Editing a minibinder against holo-ACP synthase

The target was holo-ACP synthase from an unclassified Symploca.

Target sequence: MPISRALPNQILIGYDIQSIKELQSKSALLSSPNFFSEYERNYCLKKKEPTASFAGILCVKEAFIKAISGISGIPYFTFSDFEVRHSYNGRPKVLLKGHISQWCEARAIDIDVSISHSGGFAAATVLLYIKGNVCEKGKLCEE

Starting binder sequence: NDEELKRELTRLAREVVREEQGDNPDEDLVDAIAFLAFKDVKDGLARPNKELARYFYEELVGN

Structure prediction before any mutation:
């Protein structure tokens, strides 16, 4: 007997916090073109405190990994497969590339992010909103 | 113990970099690998092993 049921909507959250001062000494990381894209680096270097901006982006990348860590079937991806962009009002967004982008699109996963800086720290939250009508194998569950 | 974990990850990172670069490893790269690995281990995303250090070597250097 086939069973068709709606899956509940699912919210997954990742969070990360990073000392800006601690990051300041990580020159091999800050200069890595494979970790920070040219867009991200150019954005950060234009800011009054570039290392604070780098720390915010690092937090987003780590928070994203934490948010997806419980999902089965995640394709292989690298830090070059996602890029933090900022809208004209400063709101951060994640631009996904490669297989992880296709995987998220197939599952109708929406991504939202927030970055904050205070007291010498950067912090970020990533929220994944997964519609309940999409099965793990990419099949839509019927109503 | 966080200090013991950082030392072990630094040792593993240096081992990986030495295998790739020879006897005078880039200590800035060693430090970056250990830093990223420590964050992952503390967050429960990975175990402190050589495979983790090699993963971050590849992420930072690119091949």

Every structure and binding outcome here came from computational prediction, and none was measured.

1. The first candidate carried D31→N and A32→V in the binder's second helix, and predicted binding was greatly reduced. In the parent sequence, D31 formed a salt bridge with target K26, while A32 sat against target A28 and L29. The candidate could not be placed reliably on the target. Asparagine removed the charge and valine added branched bulk at a close contact, so either edit could have been responsible.

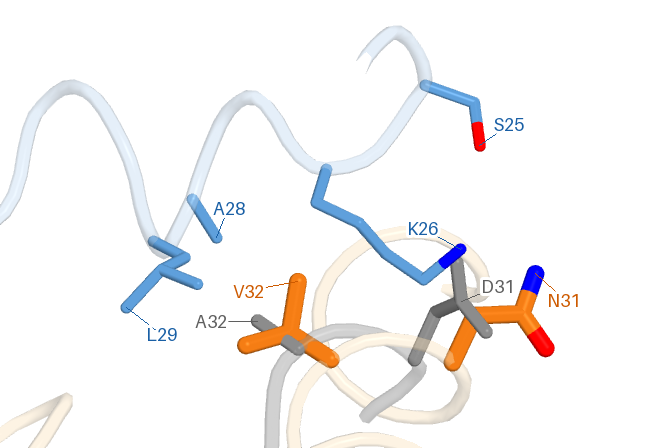
D31→N and A32→V near target S25, K26, A28 and L29, with old side chains in gray, new ones in orange and target residues in blue. Only one of the repeated predictions is pictured each time, with dashes for its possible hydrogen bonds; the text follows the consensus of the predictions, so the two can differ.

2. F35→W in helix 2, Y55→F in helix 3 and G62→E in the binder's tail together ranked worse. Binder F35 had nestled among target Q18, E22, L23, K26, L29 and L58. Tryptophan kept most of that packing, but met E22 through a hydrogen bond. Position 55 lost its light contact with target Y76, F77 and F79, and the new glutamate made a backbone hydrogen bond to target N34. These modest shifts revealed no clear culprit.

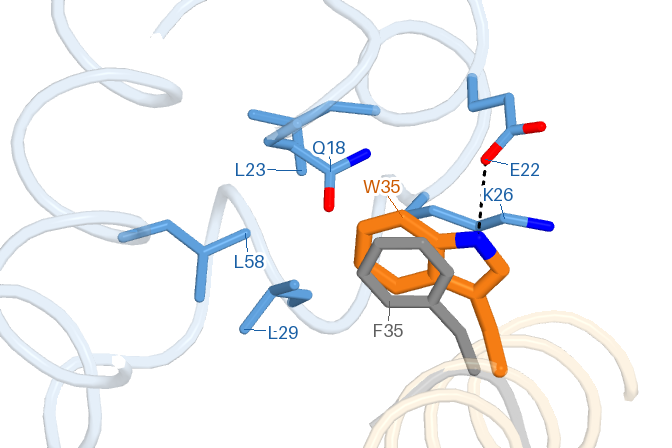
F35→W among target Q18, E22, L23, K26, L29 and L58.

3. Combining F35→R, L36→F and E59→M was predicted to impair binding severely. Binder L36 had rested on target L29 and F35, while E59, in helix 3, lay against target T78 and F79 and hydrogen-bonded to the F79 backbone. No dependable complex emerged. Putting a charged arginine into the leucine-lined site of binder F35 was a plausible cause, though the other edits also altered interface residues.

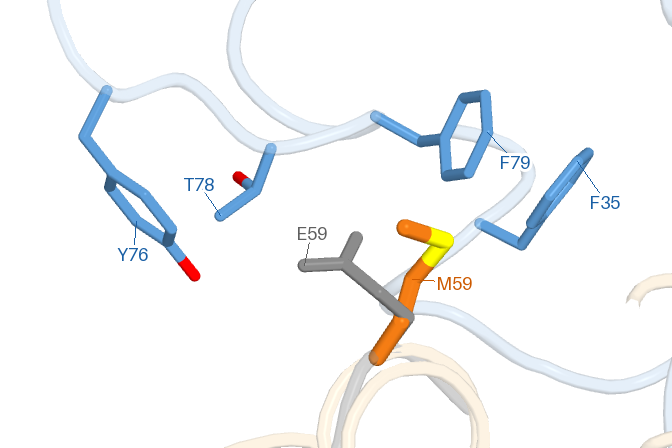
E59→M overlaid on the parent's pose, beside target F35, Y76, T78 and F79.

4. The single edit L29→I, in binder helix 2, was predicted to weaken binding. Leucine had packed against target A28, which isoleucine only grazed. Binder A32 also lost its contact with A28, and the backbone hydrogen bond to target N34 passed from binder V61 to G62. Since the two side chains are equal in size, shape probably mattered: isoleucine branches closer to the backbone.

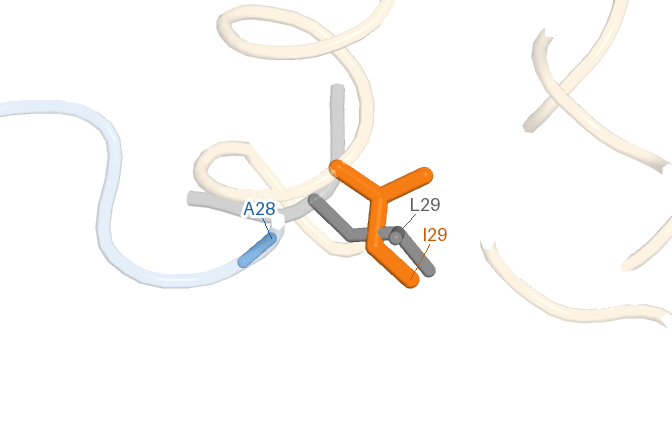
L29→I next to target A28.

5. With L36→F and F56→W, the candidate ranked far worse. Binder L36 had contacted target L29 and F35, and F56, in helix 3, had leaned on target F79. Both replacements were larger and still hydrophobic, yet the binder's position became uncertain. Crowding at an already filled interface may have been the problem, although neither edit was tested alone.

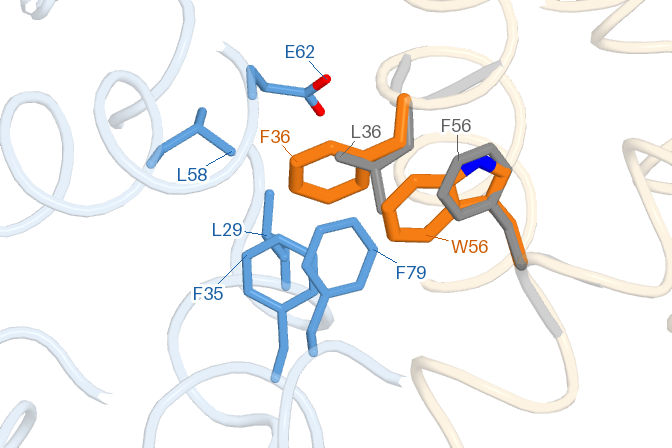
L36→F and F56→W overlaid on the parent's pose, with target L29, F35, L58, E62 and F79.

6. N49→T in a binder loop, together with E51→S and E58→R in helix 3, improved predicted binding. None of the original residues had a consistent target contact, and afterwards only R58 brushed target N34, so the contacts did little to explain the gain. The edits made the binder less negative, which might have suited a site containing target D16, E22 and E62. This candidate became the parent sequence.

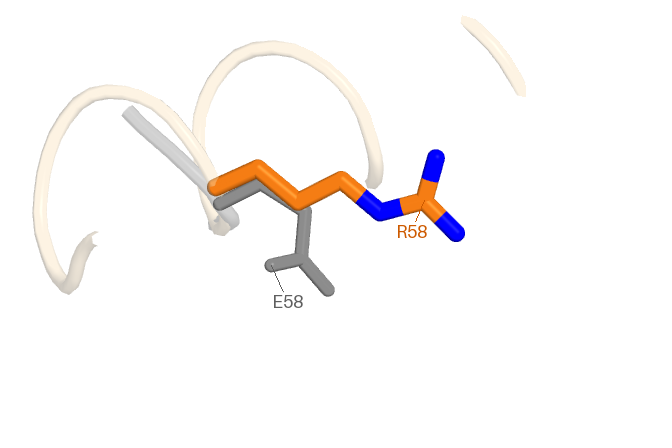
E58→R, with no target residue near enough to be drawn.

7. Next came L36→H, L45→H and E59→Y, a set predicted to be very harmful. In the new parent sequence, E59 hydrogen-bonded to target Y76 as well as the F79 backbone, and the loop residue L45 lightly touched target I65, K66 and S69. The candidate had no trustworthy placement. A polar histidine may have been a poor substitute for L36 against target L29 and F35, and tyrosine may not have reproduced the hydrogen bonds of E59.

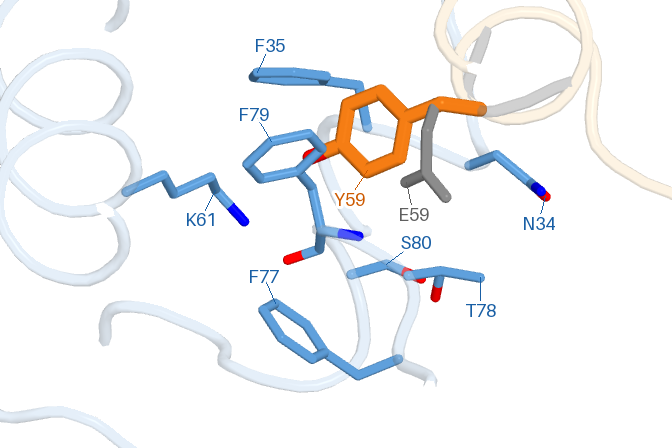
E59→Y overlaid on the parent's pose, near target N34, F35, F77, T78 and F79.

8. D31→P and A32→G sharply reduced predicted binding. The binder was modelled in a different pose, without the salt bridge to target K26 or the packing of position 32 on target A28 and L29. P31 had no lasting contact, and G32 merely skimmed target K46. Proline interrupts helical hydrogen bonding and glycine adds flexibility, so the pair probably unsettled helix 2 as well as removing contacts.

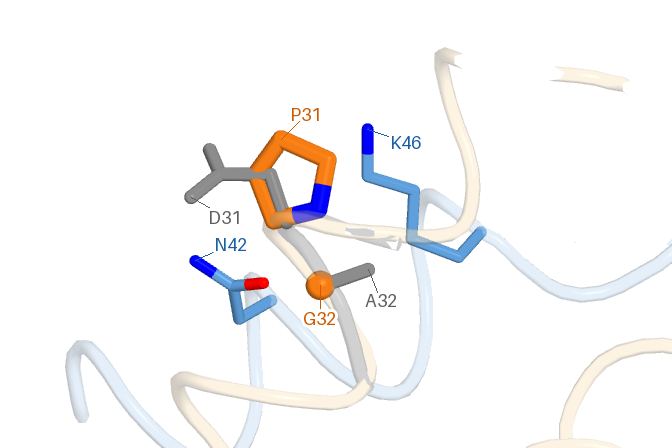
D31→P and A32→G near target N42 and K46, with the parent superimposed on the candidate's pose.

9. The candidate with K39→Y and L45→I ranked far below the parent sequence. K39, in helix 2, had made a salt bridge with target D16, hydrogen-bonded to Q18 and lain against E62. No convincing bound arrangement was found after the edits. Losing a positive charge between two acidic residues seemed the likelier cause, but a cost from isoleucine in the binder loop could not be excluded.

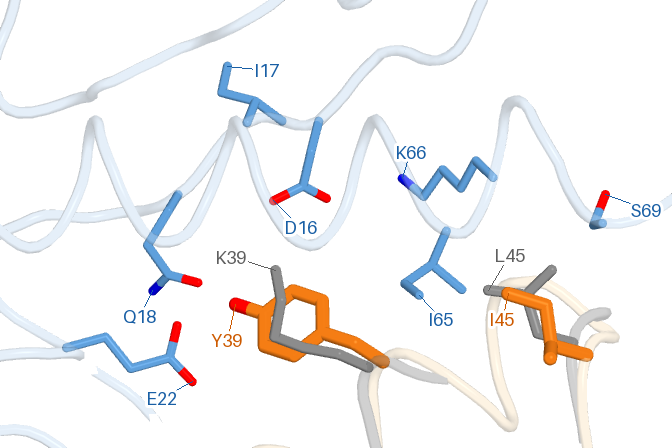
K39→Y and L45→I overlaid on the parent's pose, near target D16, Q18, E22, I65, K66 and S69.

10. Pairing D40→Y with E59→W was predicted to impair binding. D40, in helix 2, had sat near the like charge of target E62, and tyrosine packed against that residue instead. W59 contacted target F35, T78 and F79 and made a backbone hydrogen bond to N34, but the bonds to Y76 and the F79 backbone disappeared. Binder F56 also came off target F79, and binder L60 off target F35, suggesting that the large indole gained contacts at its neighbors' expense.

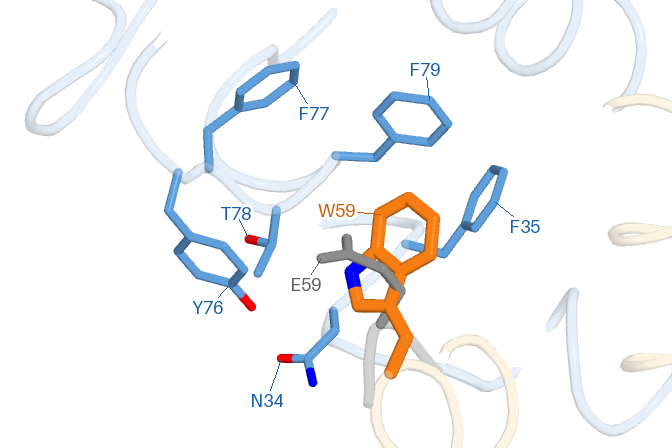
E59→W with target N34, F35, Y76, F77, T78 and F79.

11. Predicted binding was reduced by D28→S, F35→A and G62→H. Binder D28 had hydrogen-bonded to target S27, F35 had filled the site around target L23, L29 and L58, and G62 had just reached target N34. The binder adopted another pose, in which none of the new residues held a stable contact. Alanine's methyl group could hardly replace a phenyl ring, making F35→A the leading suspect among the three.

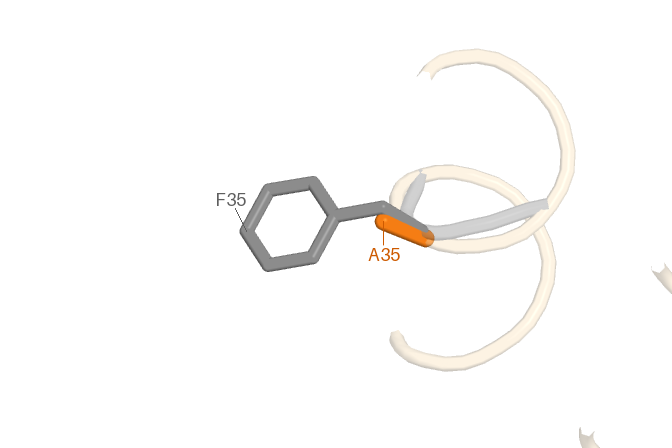
F35→A with the parent superimposed on the candidate's pose and no target residue close enough to show.

12. Two adjacent edits in helix 3, E59→I and L60→N, were predicted to weaken binding greatly. L60 had packed against target L29 and F35 and made a backbone hydrogen bond to S32. The prediction did not settle on a reliable complex. Both edits appeared to reverse the local chemistry, since isoleucine could not make the side-chain hydrogen bonds of E59, and asparagine brought a polar amide to a hydrophobic patch.

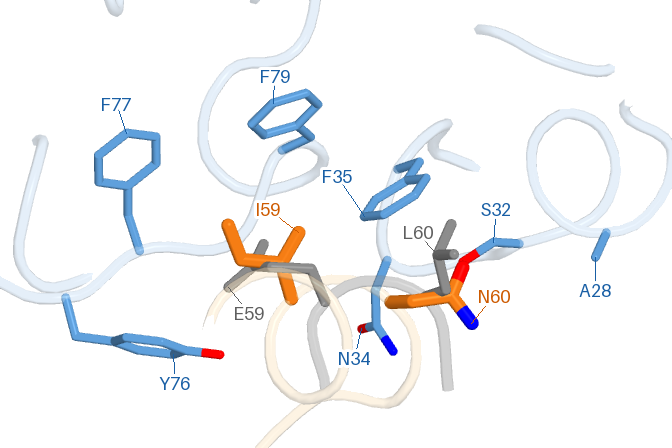
E59→I and L60→N near target A28, S32, N34, F35, Y76, F77 and F79.

13. K39→R with E59→R ranked far worse. R39 retained the salt bridge to target D16 and the hydrogen bond to Q18, but no longer rested on E62. R59 packed against target F77 and F79 and bonded to the F77 backbone, giving up the bonds to Y76 and the F79 backbone. Binder F35 also lost touch with target L58. The bulkier arginines may have disturbed the fit, although the contacts only partly accounted for so large a drop.

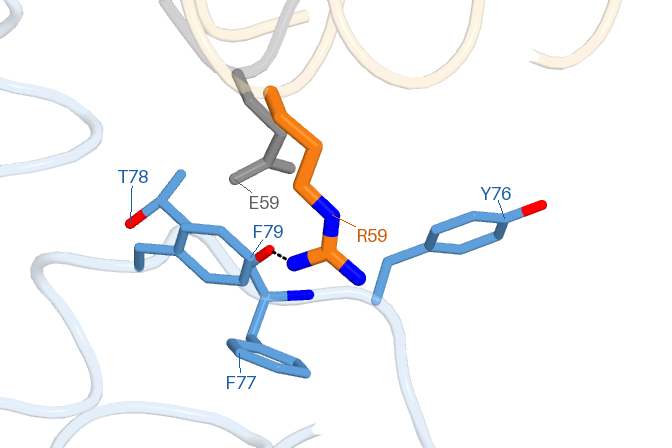
E59→R beside target Y76, F77, T78 and F79.

14. On its own, L60→Q was predicted to be highly harmful. The binder no longer had a well-defined position on the target. Glutamine suits helices and could in principle have kept the backbone hydrogen bond to target S32. That pointed to leucine's hydrophobic packing on target L29 and F35 as the important loss.

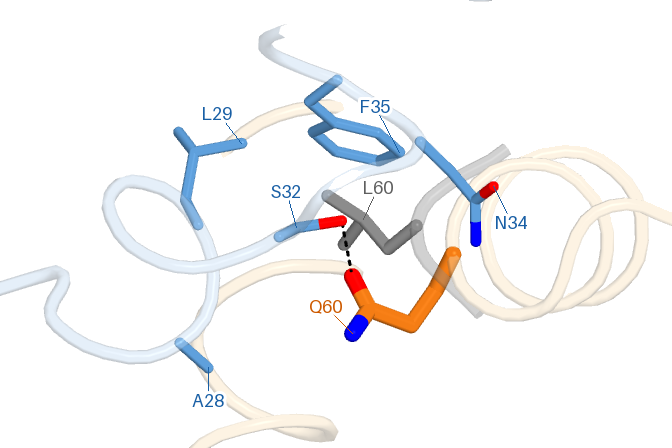
L60→Q with target A28, L29, S32, N34 and F35.

15. A candidate bearing L29→M and L45→D ranked worse than the parent sequence. Methionine made only glancing contact with target A28, as isoleucine had. D45 stayed marginally in touch with target K66 without forming a salt bridge, and the light contacts with I65 and S69 were gone. Binder E59 gained a backbone hydrogen bond to target N34, which apparently did not make up for the looser packing.

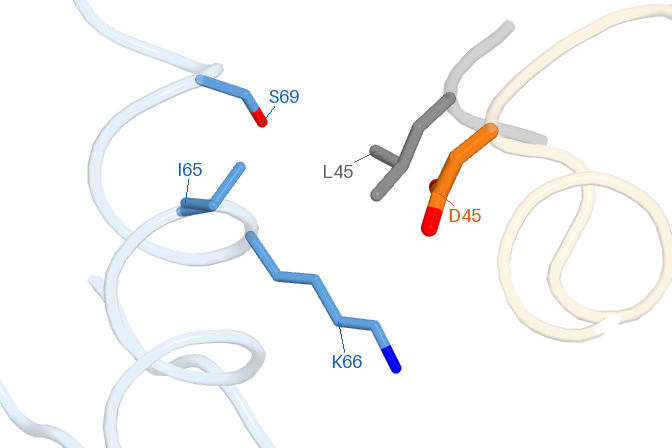
L45→D near target I65, K66 and S69.

16. L60→D alone left predicted binding greatly reduced. As with the asparagine and glutamine candidates at this position, no credible docking arrangement remained. Aspartate is short, charged and costly to remove from water, so it was probably ill suited to covering target L29 and F35 as leucine had.

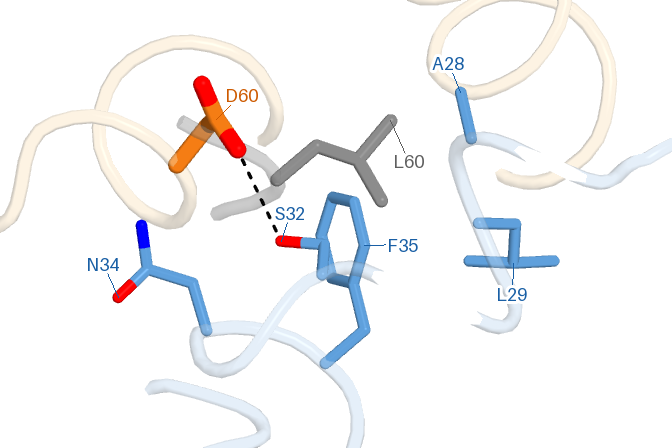
L60→D beside target A28, L29, S32, N34 and F35.

17. Together, K39→E, D40→N and E59→Y were predicted to weaken binding drastically. The complex was too uncertain for new contacts to be read. In the parent's pose, glutamate at 39 would have replaced a salt bridge with repulsion from target D16 and E62. Neutralizing D40 might have eased repulsion nearby, but any benefit was hidden by the charge reversal, the tyrosine at 59, or both.

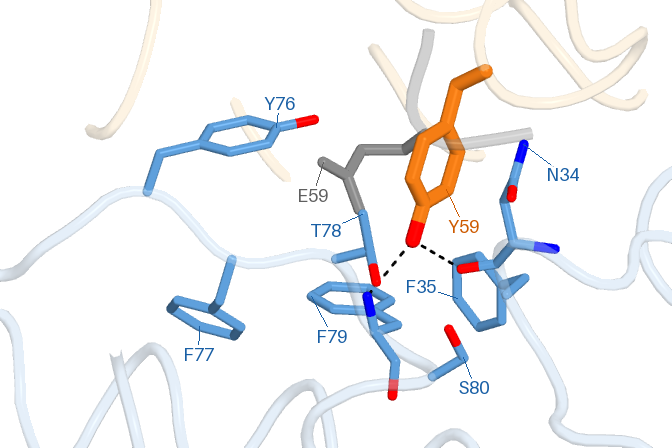
E59→Y among target N34, F35, Y76, F77, T78, F79 and S80.

18. The single edit E59→Q was predicted to strengthen binding greatly. Glutamine kept the hydrogen bonds to target Y76 and the F79 backbone, along with the packing on T78 and F79, and added a bond to the F77 backbone. Binder L45 also settled against target K66. Glutamine has nearly the shape of glutamate, but its neutral amide both donates and accepts hydrogen bonds, which likely matched the exposed backbone of this target loop. The edit was carried into the parent sequence.

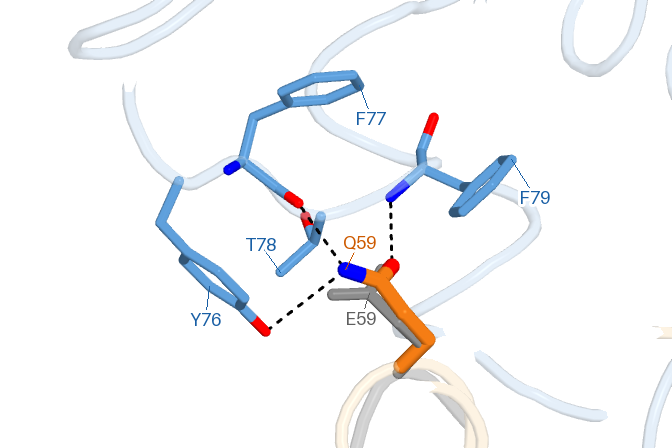
E59→Q alongside target Y76, F77, T78 and F79.

19. D40→R and D43→A, both in helix 2, were predicted to be helpful. D40 had been close to target E62, whereas R40 packed against I65. D43 had formed a salt bridge with target K66 but also sat near the acidic D16, and alanine only grazed K66. Binder L45 gained packing on target S69, while binder F56 lost its packing on F79. Relief of charge repulsion plausibly outweighed the lost contacts, though neither edit could be credited separately. Both were kept.

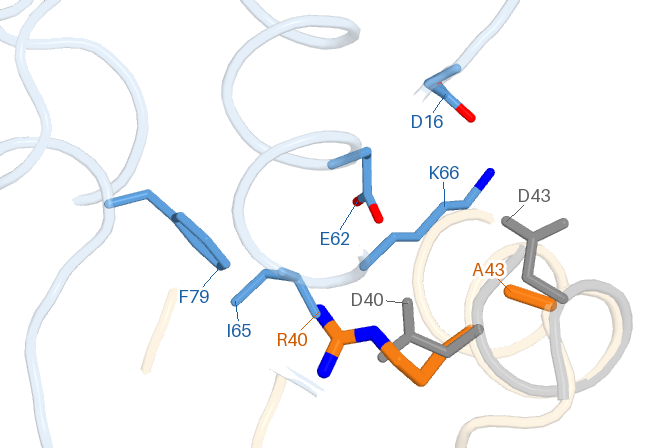
D40→R and D43→A with target D16, E62, I65, K66 and F79.

Candidate 19 was the best overall, carrying D40→R, D43→A, N49→T, E51→S, E58→R and E59→Q. It ranked far better than the starting binder, and its interface was predicted with confidence.

Final binder sequence: NDEELKRELTRLAREVVREEQGDNPDEDLVDAIAFLAFKRVKAGLARPTKSLARYFYRQLVGN

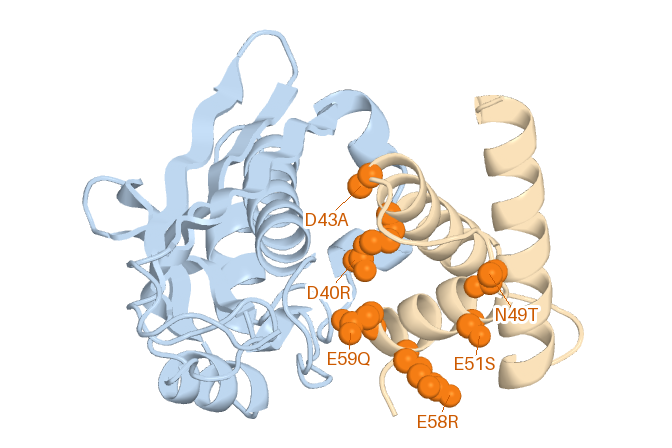
The final complex, with the target in pale blue, the binder in pale orange and side chains that differ from the start as orange spheres.

Against this target, the predictions favored a closely fitted hydrophobic center. Binder F35 occupied the site lined by target L23, L29 and L58, binder L36 and L60 covered target L29 and F35, and binder L29 and A32 lay against target A28. Single edits supported leucine at binder positions 29 and 60. The case for alanine at 32, phenylalanine at 35 and leucine at 36 rested on their contacts and on combined edits.

Around that center, the preferred polar residues matched their surroundings: binder D28 with target S27, binder D31 with target K26, and binder K39 with target D16, Q18 and E62. The clearest predicted gain came from glutamine at 59, a neutral amide bonding to the backbone of target F77 and F79. Replacing the acids at 40 and 43 with arginine and alanine was favored as a pair. At the edges of the final interface, binder L45 rested on target K66 and S69, binder Y55 met target Y76, and the backbone of binder V61 bonded to target N34.

The predictions argued most directly against polar or acidic residues at binder position 60. With less certainty, because the edits came in groups, they also disfavored extra bulk in the hydrophobic center, loss of the ring at 35, proline and glycine in helix 2, replacement of lysine at 39, acids facing target D16 and E62, and hydrophobic, aromatic or arginine side chains at 59.